# Reading the interface of a minibinder against ThiS

The starting design is an 89-residue minibinder that lays two helices against the sulfur carrier protein ThiS from Pseudomonadota. All structures here are computed, and each effect on binding comes from a calculation, not from an experiment.

Target sequence: MSETLHVQLNGETRRLEPGATITALLEAERLAERRVAVEVNGEIVPRGRHAEHALRDGDKIEIVHALGGG

Starting binder sequence: PNEAERLLNRARDTFNRSIDAIFDLLEDDNISQEDLRRIRAFIKILQGGYFAAEGVVEADPQGSPAAVRFVRGVLETLERVLRGLRAMQ

On the binder's first helix, Arg12, Phe15, Asn16 and Ile19 lie along the target's Ala66 and Leu67. Further on, Phe23 covers target Arg35, Val36 and Ala37, with Asp24 and Glu27 forming salt bridges nearby. Binder Leu26, Leu36 and Ile39 gather around target Ile44. The second helix also sets Ile43 against target Val64 and offers Arg40 and Lys44 to target Glu39.

Each variant carries one or two swaps and is compared with the reference, the best design up to that point.

## The second helix

Leu36Val shortens a binder side chain that rests on target Ile44. Predicted binding is weaker. Valine only grazes Ile44, and the salt bridge from binder Lys44 to target Glu39 disappears. The likely problem is reach, since valine is nonpolar like leucine but a carbon shorter.

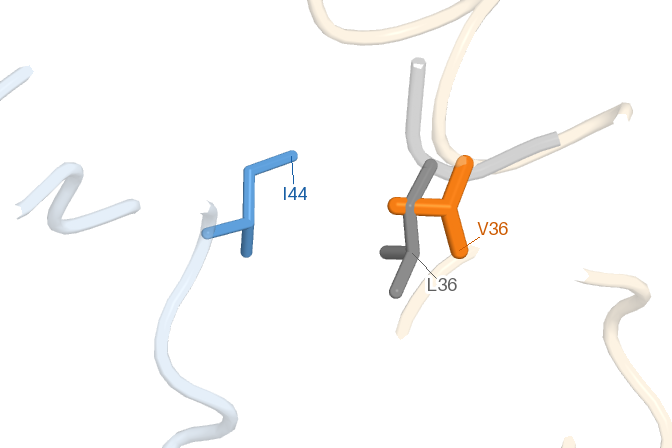
Leu36Val beside target Ile44, with the old side chain in gray, the new one in orange and the target in blue. These views use one predicted model apiece and draw its polar contacts as dashes; a bond that most other predictions lack is treated as absent in the text.

Gln47Tyr puts a ring where the binder's glutamine just brushes target Val64. This swap is expected to hurt. Tyrosine makes fuller contact with Val64, but the bridge from binder Lys44 to target Glu39 is lost. Fitting the ring may cost more than the extra contact returns, and the starting design remains the reference.

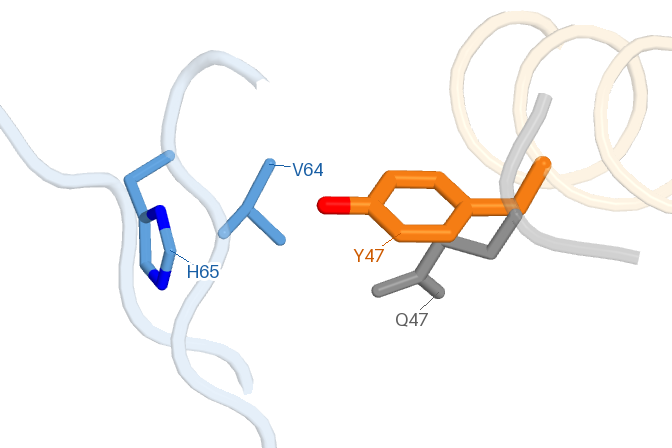
Gln47Tyr with target Val64 and His65.

## The first helix, from target Leu67 to Arg35

Asn16Gln and Asp24His come together. Binder Asn16 lies against target Ala66 and Leu67 and hydrogen-bonds to the Leu67 backbone, while Asp24 pairs with target Arg35. The variant is a far poorer predicted binder. It cannot be placed reliably on the target, so its contacts are unknown. A longer amide might miss the backbone, and histidine lacks aspartate's negative charge, but neither swap can be singled out.

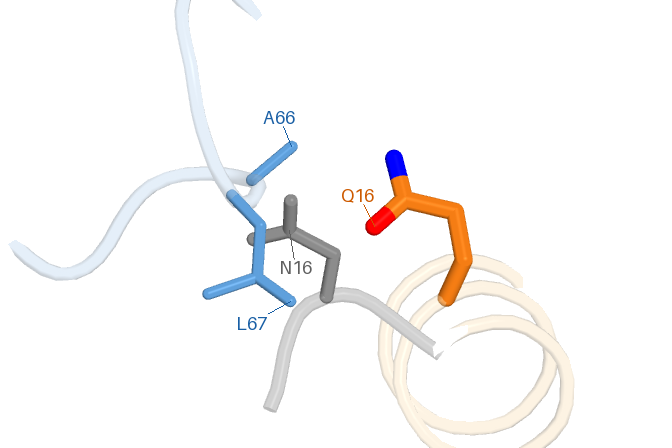
Asn16Gln with target Ala66 and Leu67.

The next variant combines Phe23Glu, at the ring covering target Arg35 through Ala37, with Lys44Tyr, at a partner of target Glu39. Together they are predicted to destabilize the complex greatly. Glu23 forms salt bridges with target Arg35 and Arg47 but leaves Val36 and Ala37, and Tyr44 hardly meets Glu39. Among other shifts, binder Asp20 gains a bridge to Arg35 as Glu27 loses its own. The new charge pairs apparently cannot make up for the lost nonpolar cover, the lost lysine, or both.

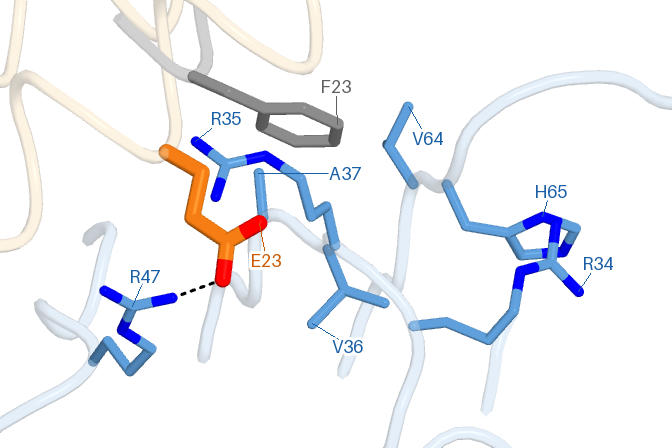
Phe23Glu among target residues including Arg35, Val36, Ala37 and Arg47.

Phe23Ile replaces the same ring with a branched nonpolar side chain. Predicted binding is stronger, and this variant becomes the reference. Isoleucine gives up target Ala37 but stays on Arg35 and Val36, and binder Asp20 gains a salt bridge to Arg35. The swap plausibly keeps useful nonpolar contact while letting the arginine settle near Asp20.

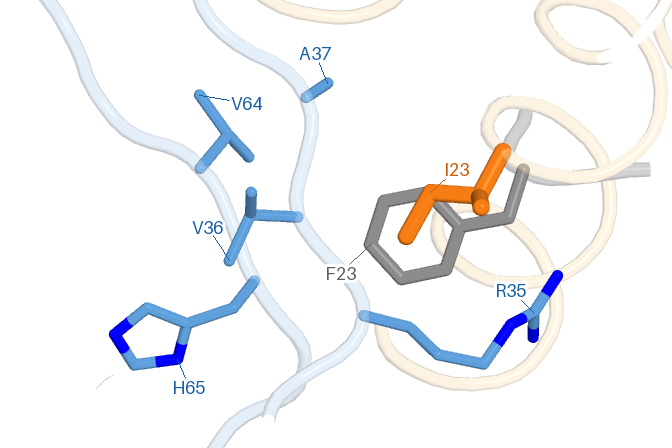
Phe23Ile with target Arg35, Val36 and Ala37.

## The nonpolar contacts with target Ile44, Val64 and Leu67

Phe15Val shrinks a binder residue that leans on target Leu67. It is paired with Gln47Tyr, where the glutamine now skims target Glu62 and Val64. The pair is expected to hurt badly. Val15 still meets Leu67, and Tyr47 joins it there while hydrogen-bonding to the backbone of target His65. However, binder Ile39 loses target Ile44, and Arg40 no longer lies against target Gly42, suggesting that the second helix shifts. Tyr47 was unfavorable in the starting design too, so Val15 need not be the whole cause.

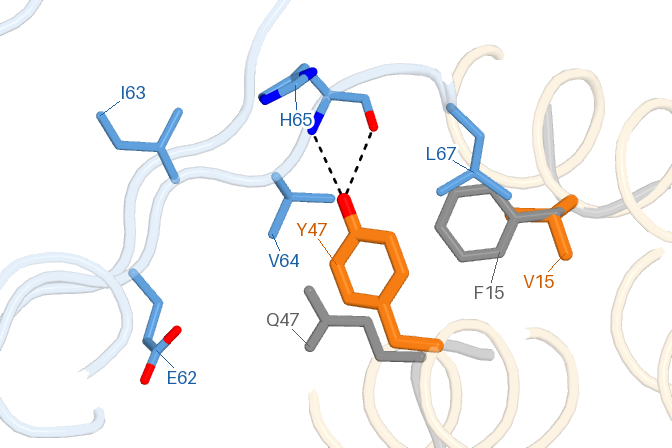
Gln47Tyr and Phe15Val with target residues including Val64, His65 and Leu67.

Ile39Ala and Ile43Val trim the binder side chains touching target Ile44 and Val64, respectively. Predicted binding is much weaker. Val43 keeps its partner, but Ala39 has no lasting contact with the target, and binder Arg40 no longer rests on target Gly42. Removing carbon from neighboring helical turns probably leaves the interface underfilled, though each swap's share is unknown.

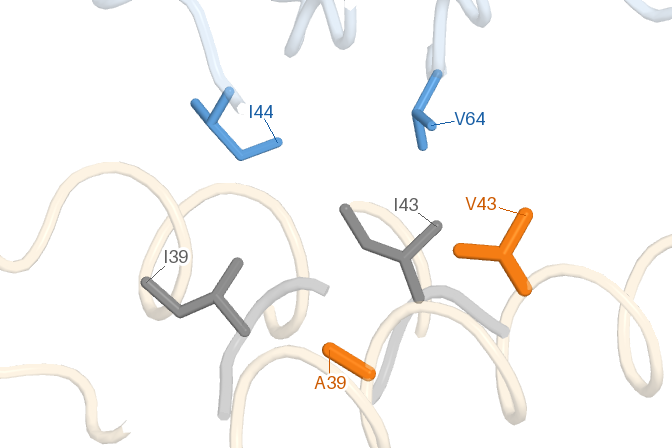
Ile43Val and Ile39Ala with target Ile44 and Val64.

Leu26Phe and Leu36Phe enlarge binder residues that both touch target Ile44, with Leu26 also reaching Ala37. The result is a much poorer predicted binder. Both rings meet Ile44, but position 26 loses Ala37, and binder Glu27 loses its bridge to target Arg35. The rings may crowd a space that leucines fill comfortably.

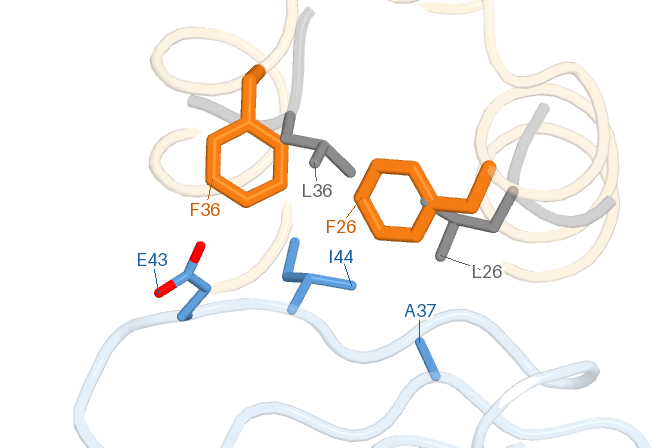
Leu26Phe and Leu36Phe with target Ala37, Glu43 and Ile44.

Asn16Arg alters the binder's hydrogen bond partner for the target Leu67 backbone, and the accompanying Ile43Gln alters a contact with target Val64. This combination is predicted to destabilize the complex severely. No dependable arrangement of the two proteins emerges. Arginine may be too long for the backbone contact, or glutamine too polar for Val64. The reference stays as it is.

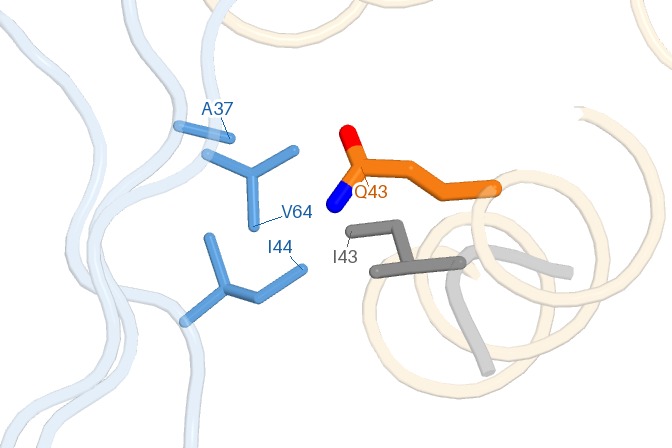
Ile43Gln with target Ala37, Ile44 and Val64.

Phe15Tyr adds a hydroxyl to the binder ring beside target Leu67. Predicted binding is about the same, and the swap is not kept. The ring still lies on Leu67, although binder Ile43 loses touch with target Val64. The hydroxyl seems to be tolerated without finding a useful partner.

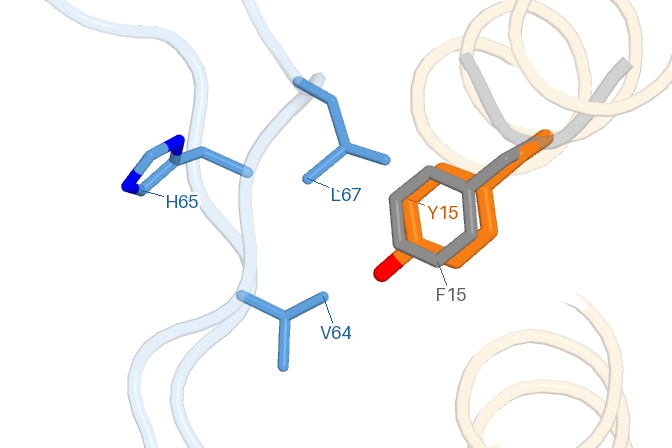
Phe15Tyr with target Val64, His65 and Leu67.

## Around the turn between the helices

Glu27Asp shortens a binder acid that pairs with target Arg35 in the reference. With it comes Gln33Gly, removing a side chain that has only faint contact with target Glu43. The pair is expected to help, and both swaps enter the new reference. Asp27 bridges to target Arg47 instead, and Gly33 makes no consistent contact. The shorter acid may suit Arg47, leaving Arg35 to other binder acids. Glycine could also ease the backbone near the start of the second helix, so the credit cannot be divided.

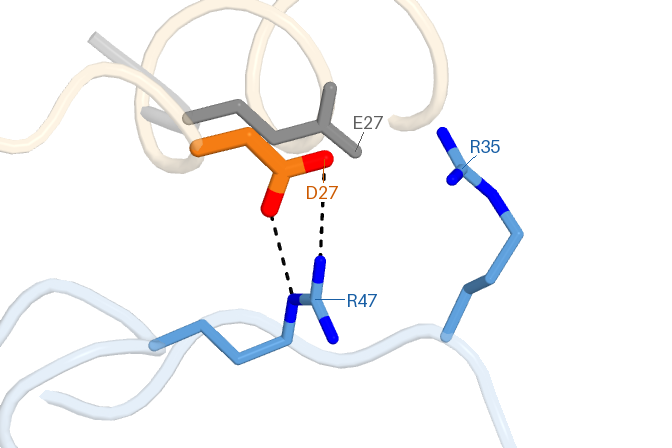
Glu27Asp with target Arg35 and Arg47.

Asp29Glu lengthens a binder loop residue at the fringe of target Gly48, while Leu36Gln replaces the leucine on target Ile44 and Pro46. Predicted binding is far weaker. Glu29 stays marginal, and Gln36 loses Pro46 and scarcely reaches Ile44. Binder Leu26 leaves target Ala37, and Arg40 and Lys44 lose their bridges to target Glu39. A polar amide on this nonpolar patch is the likelier cause, consistent with Leu36Val, though this variant does not isolate it.

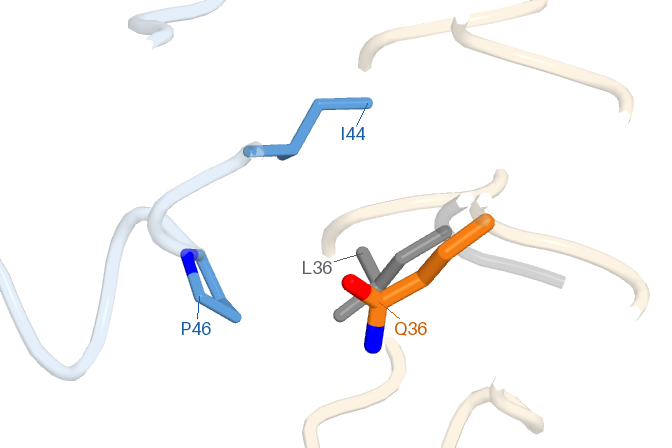
Leu36Gln with target Ile44 and Pro46.

## The binding face of the first helix

Asn16Asp gives a negative charge to the binder residue that touches target Ala66 and Leu67 and bonds to the Leu67 backbone. The predicted complex is about as stable as before, so Asn16 stays. Aspartate retains those contacts and adds a hydrogen bond to the backbone of target Gly68. Its similar shape probably preserves the fit, while the cost of shielding a charge from water may cancel the added bond.

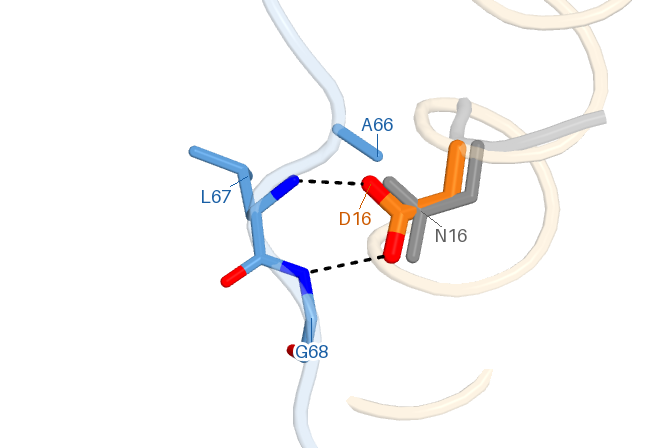
Asn16Asp with target Ala66, Leu67 and Gly68.

Ile23Phe restores the original ring where the binder's isoleucine touches target Arg35 and Val36. The variant is a poorer predicted binder. Phenylalanine regains Ala37 and makes a backbone hydrogen bond with Arg35. Binder Asp27 also picks up Arg35, and Ile19 moves from target His65 to Ala66. Binder Asp20, however, loses its salt bridge and backbone hydrogen bond with Arg35. As in the starting design, Phe23 coincides with the absence of that bridge, which may explain the cost.

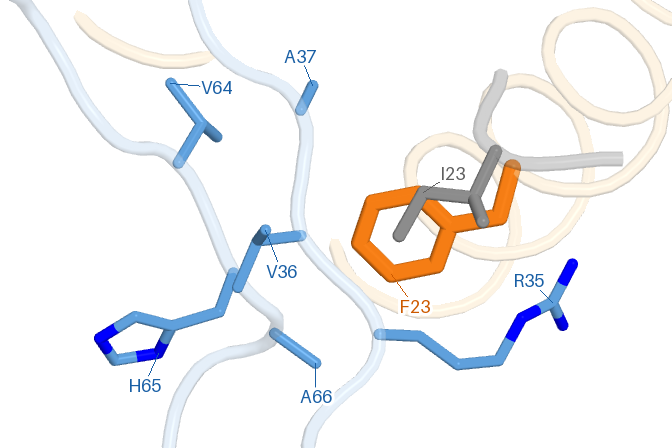
Ile23Phe with target residues including Arg35, Val36 and Ala37.

Ile23Tyr places a hydroxyl-bearing ring at the same contact with target Arg35 and Val36. This swap is predicted to stabilize the complex and joins the reference. Tyrosine keeps those partners and also lies against target Arg47, hydrogen-bonding with it, including through a backbone contact. Binder Leu26 gains a backbone-to-backbone bond with Arg47, Asp27 settles against that arginine, and Phe15 reaches target Val64. Binder Asn16 loses some contact with target Leu67, and Asp20 loses its backbone bond with Arg35 but keeps the salt bridge. Because phenylalanine fared worse, the hydroxyl and the bonding around Arg47 probably make the difference.

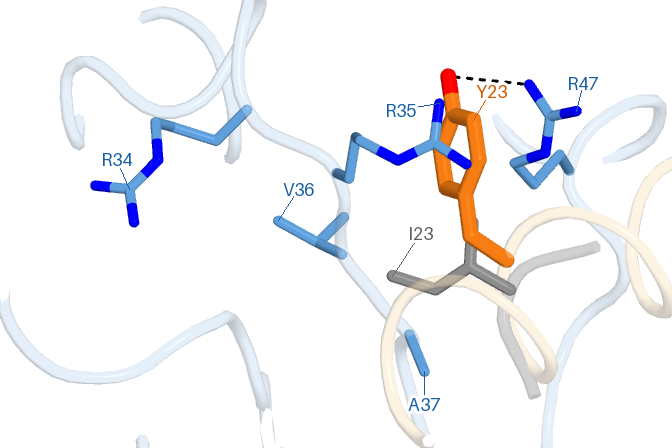
Ile23Tyr with target residues including Arg35, Val36 and Arg47.

## Across from target Glu39 and Gly42

Ile19Ala cuts back a binder contact with target Val64 and His65. Alongside it, Arg40Tyr replaces an arginine that lies over target Glu39, Gly42 and Ile44, pairing with Glu39 and hydrogen-bonding to the Gly42 backbone. The swaps are expected to hurt greatly. How this variant sits on the target is uncertain. Alanine offers little nonpolar surface and tyrosine no positive charge, so either could be responsible.

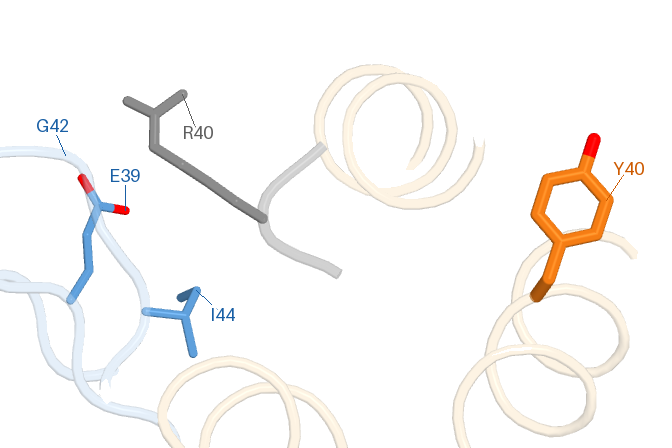
Arg40Tyr with target Glu39, Gly42 and Ile44, the variant overlaid on the reference's position.

Arg40Pro changes that arginine alone. Predicted binding is much weaker, leaving the reference unchanged. Proline still touches target Glu39 and Ile44 but forms neither the salt bridge nor the bond to Gly42. Binder Ile39 gains contact with Ile44, while Phe15 loses target Val64, and Tyr23 and Leu26 lose their backbone bonds with target Arg47. Proline also tends to distort helices, so the damage may go beyond the missing charge.

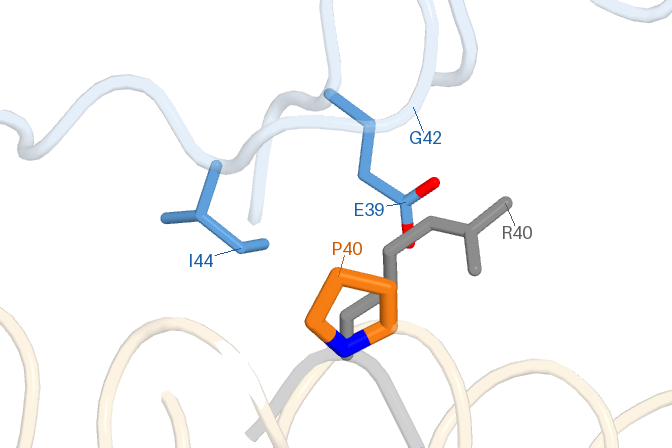
Arg40Pro with target Glu39, Gly42 and Ile44.

## What the target asks of a binder

The best design overall differs from the start by Phe23Tyr, Glu27Asp and Gln33Gly. It is a far better predicted binder, and its interface is modelled with confidence.

Final binder sequence: PNEAERLLNRARDTFNRSIDAIYDLLDDDNISGEDLRRIRAFIKILQGGYFAAEGVVEADPQGSPAAVRFVRGVLETLERVLRGLRAMQ

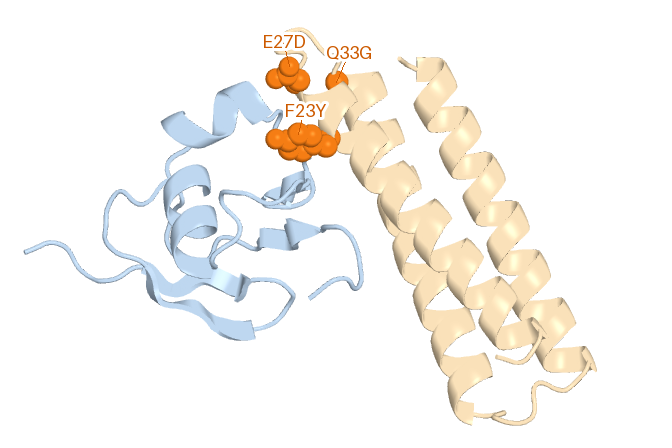
The final complex, with the target in pale blue, the binder in pale orange and the side chains that differ from the start as orange spheres.

The predictions favor nonpolar contacts flanked by complementary charges. Binder Leu26 and Leu36 suit the patch around target Ile44, while Phe15, Ile19 and Ile43 meet target Val64. Position 15, which also covers target Leu67, accepts either phenylalanine or tyrosine. Position 16 does equally well with asparagine or aspartate, short side chains that can bond to the target backbone.

For the target's arginines, the predictions favor tyrosine at binder position 23, ahead of isoleucine and then phenylalanine. Asp20 and Asp24 face Arg35, and Asp27 faces Arg47, although Asp27 was introduced only together with Gly33. Target Glu39 is served by the positive charges of binder Arg40 and Lys44.

The predictions argue against valine at binder position 36, tyrosine at 47 and proline at 40. Paired swaps also suggest avoiding shrunken or polar replacements among the nonpolar contacts, added rings around target Ile44 and longer side chains at position 16. Several variants gain a contact and still lose ground, so a new contact is best judged together with those it displaces.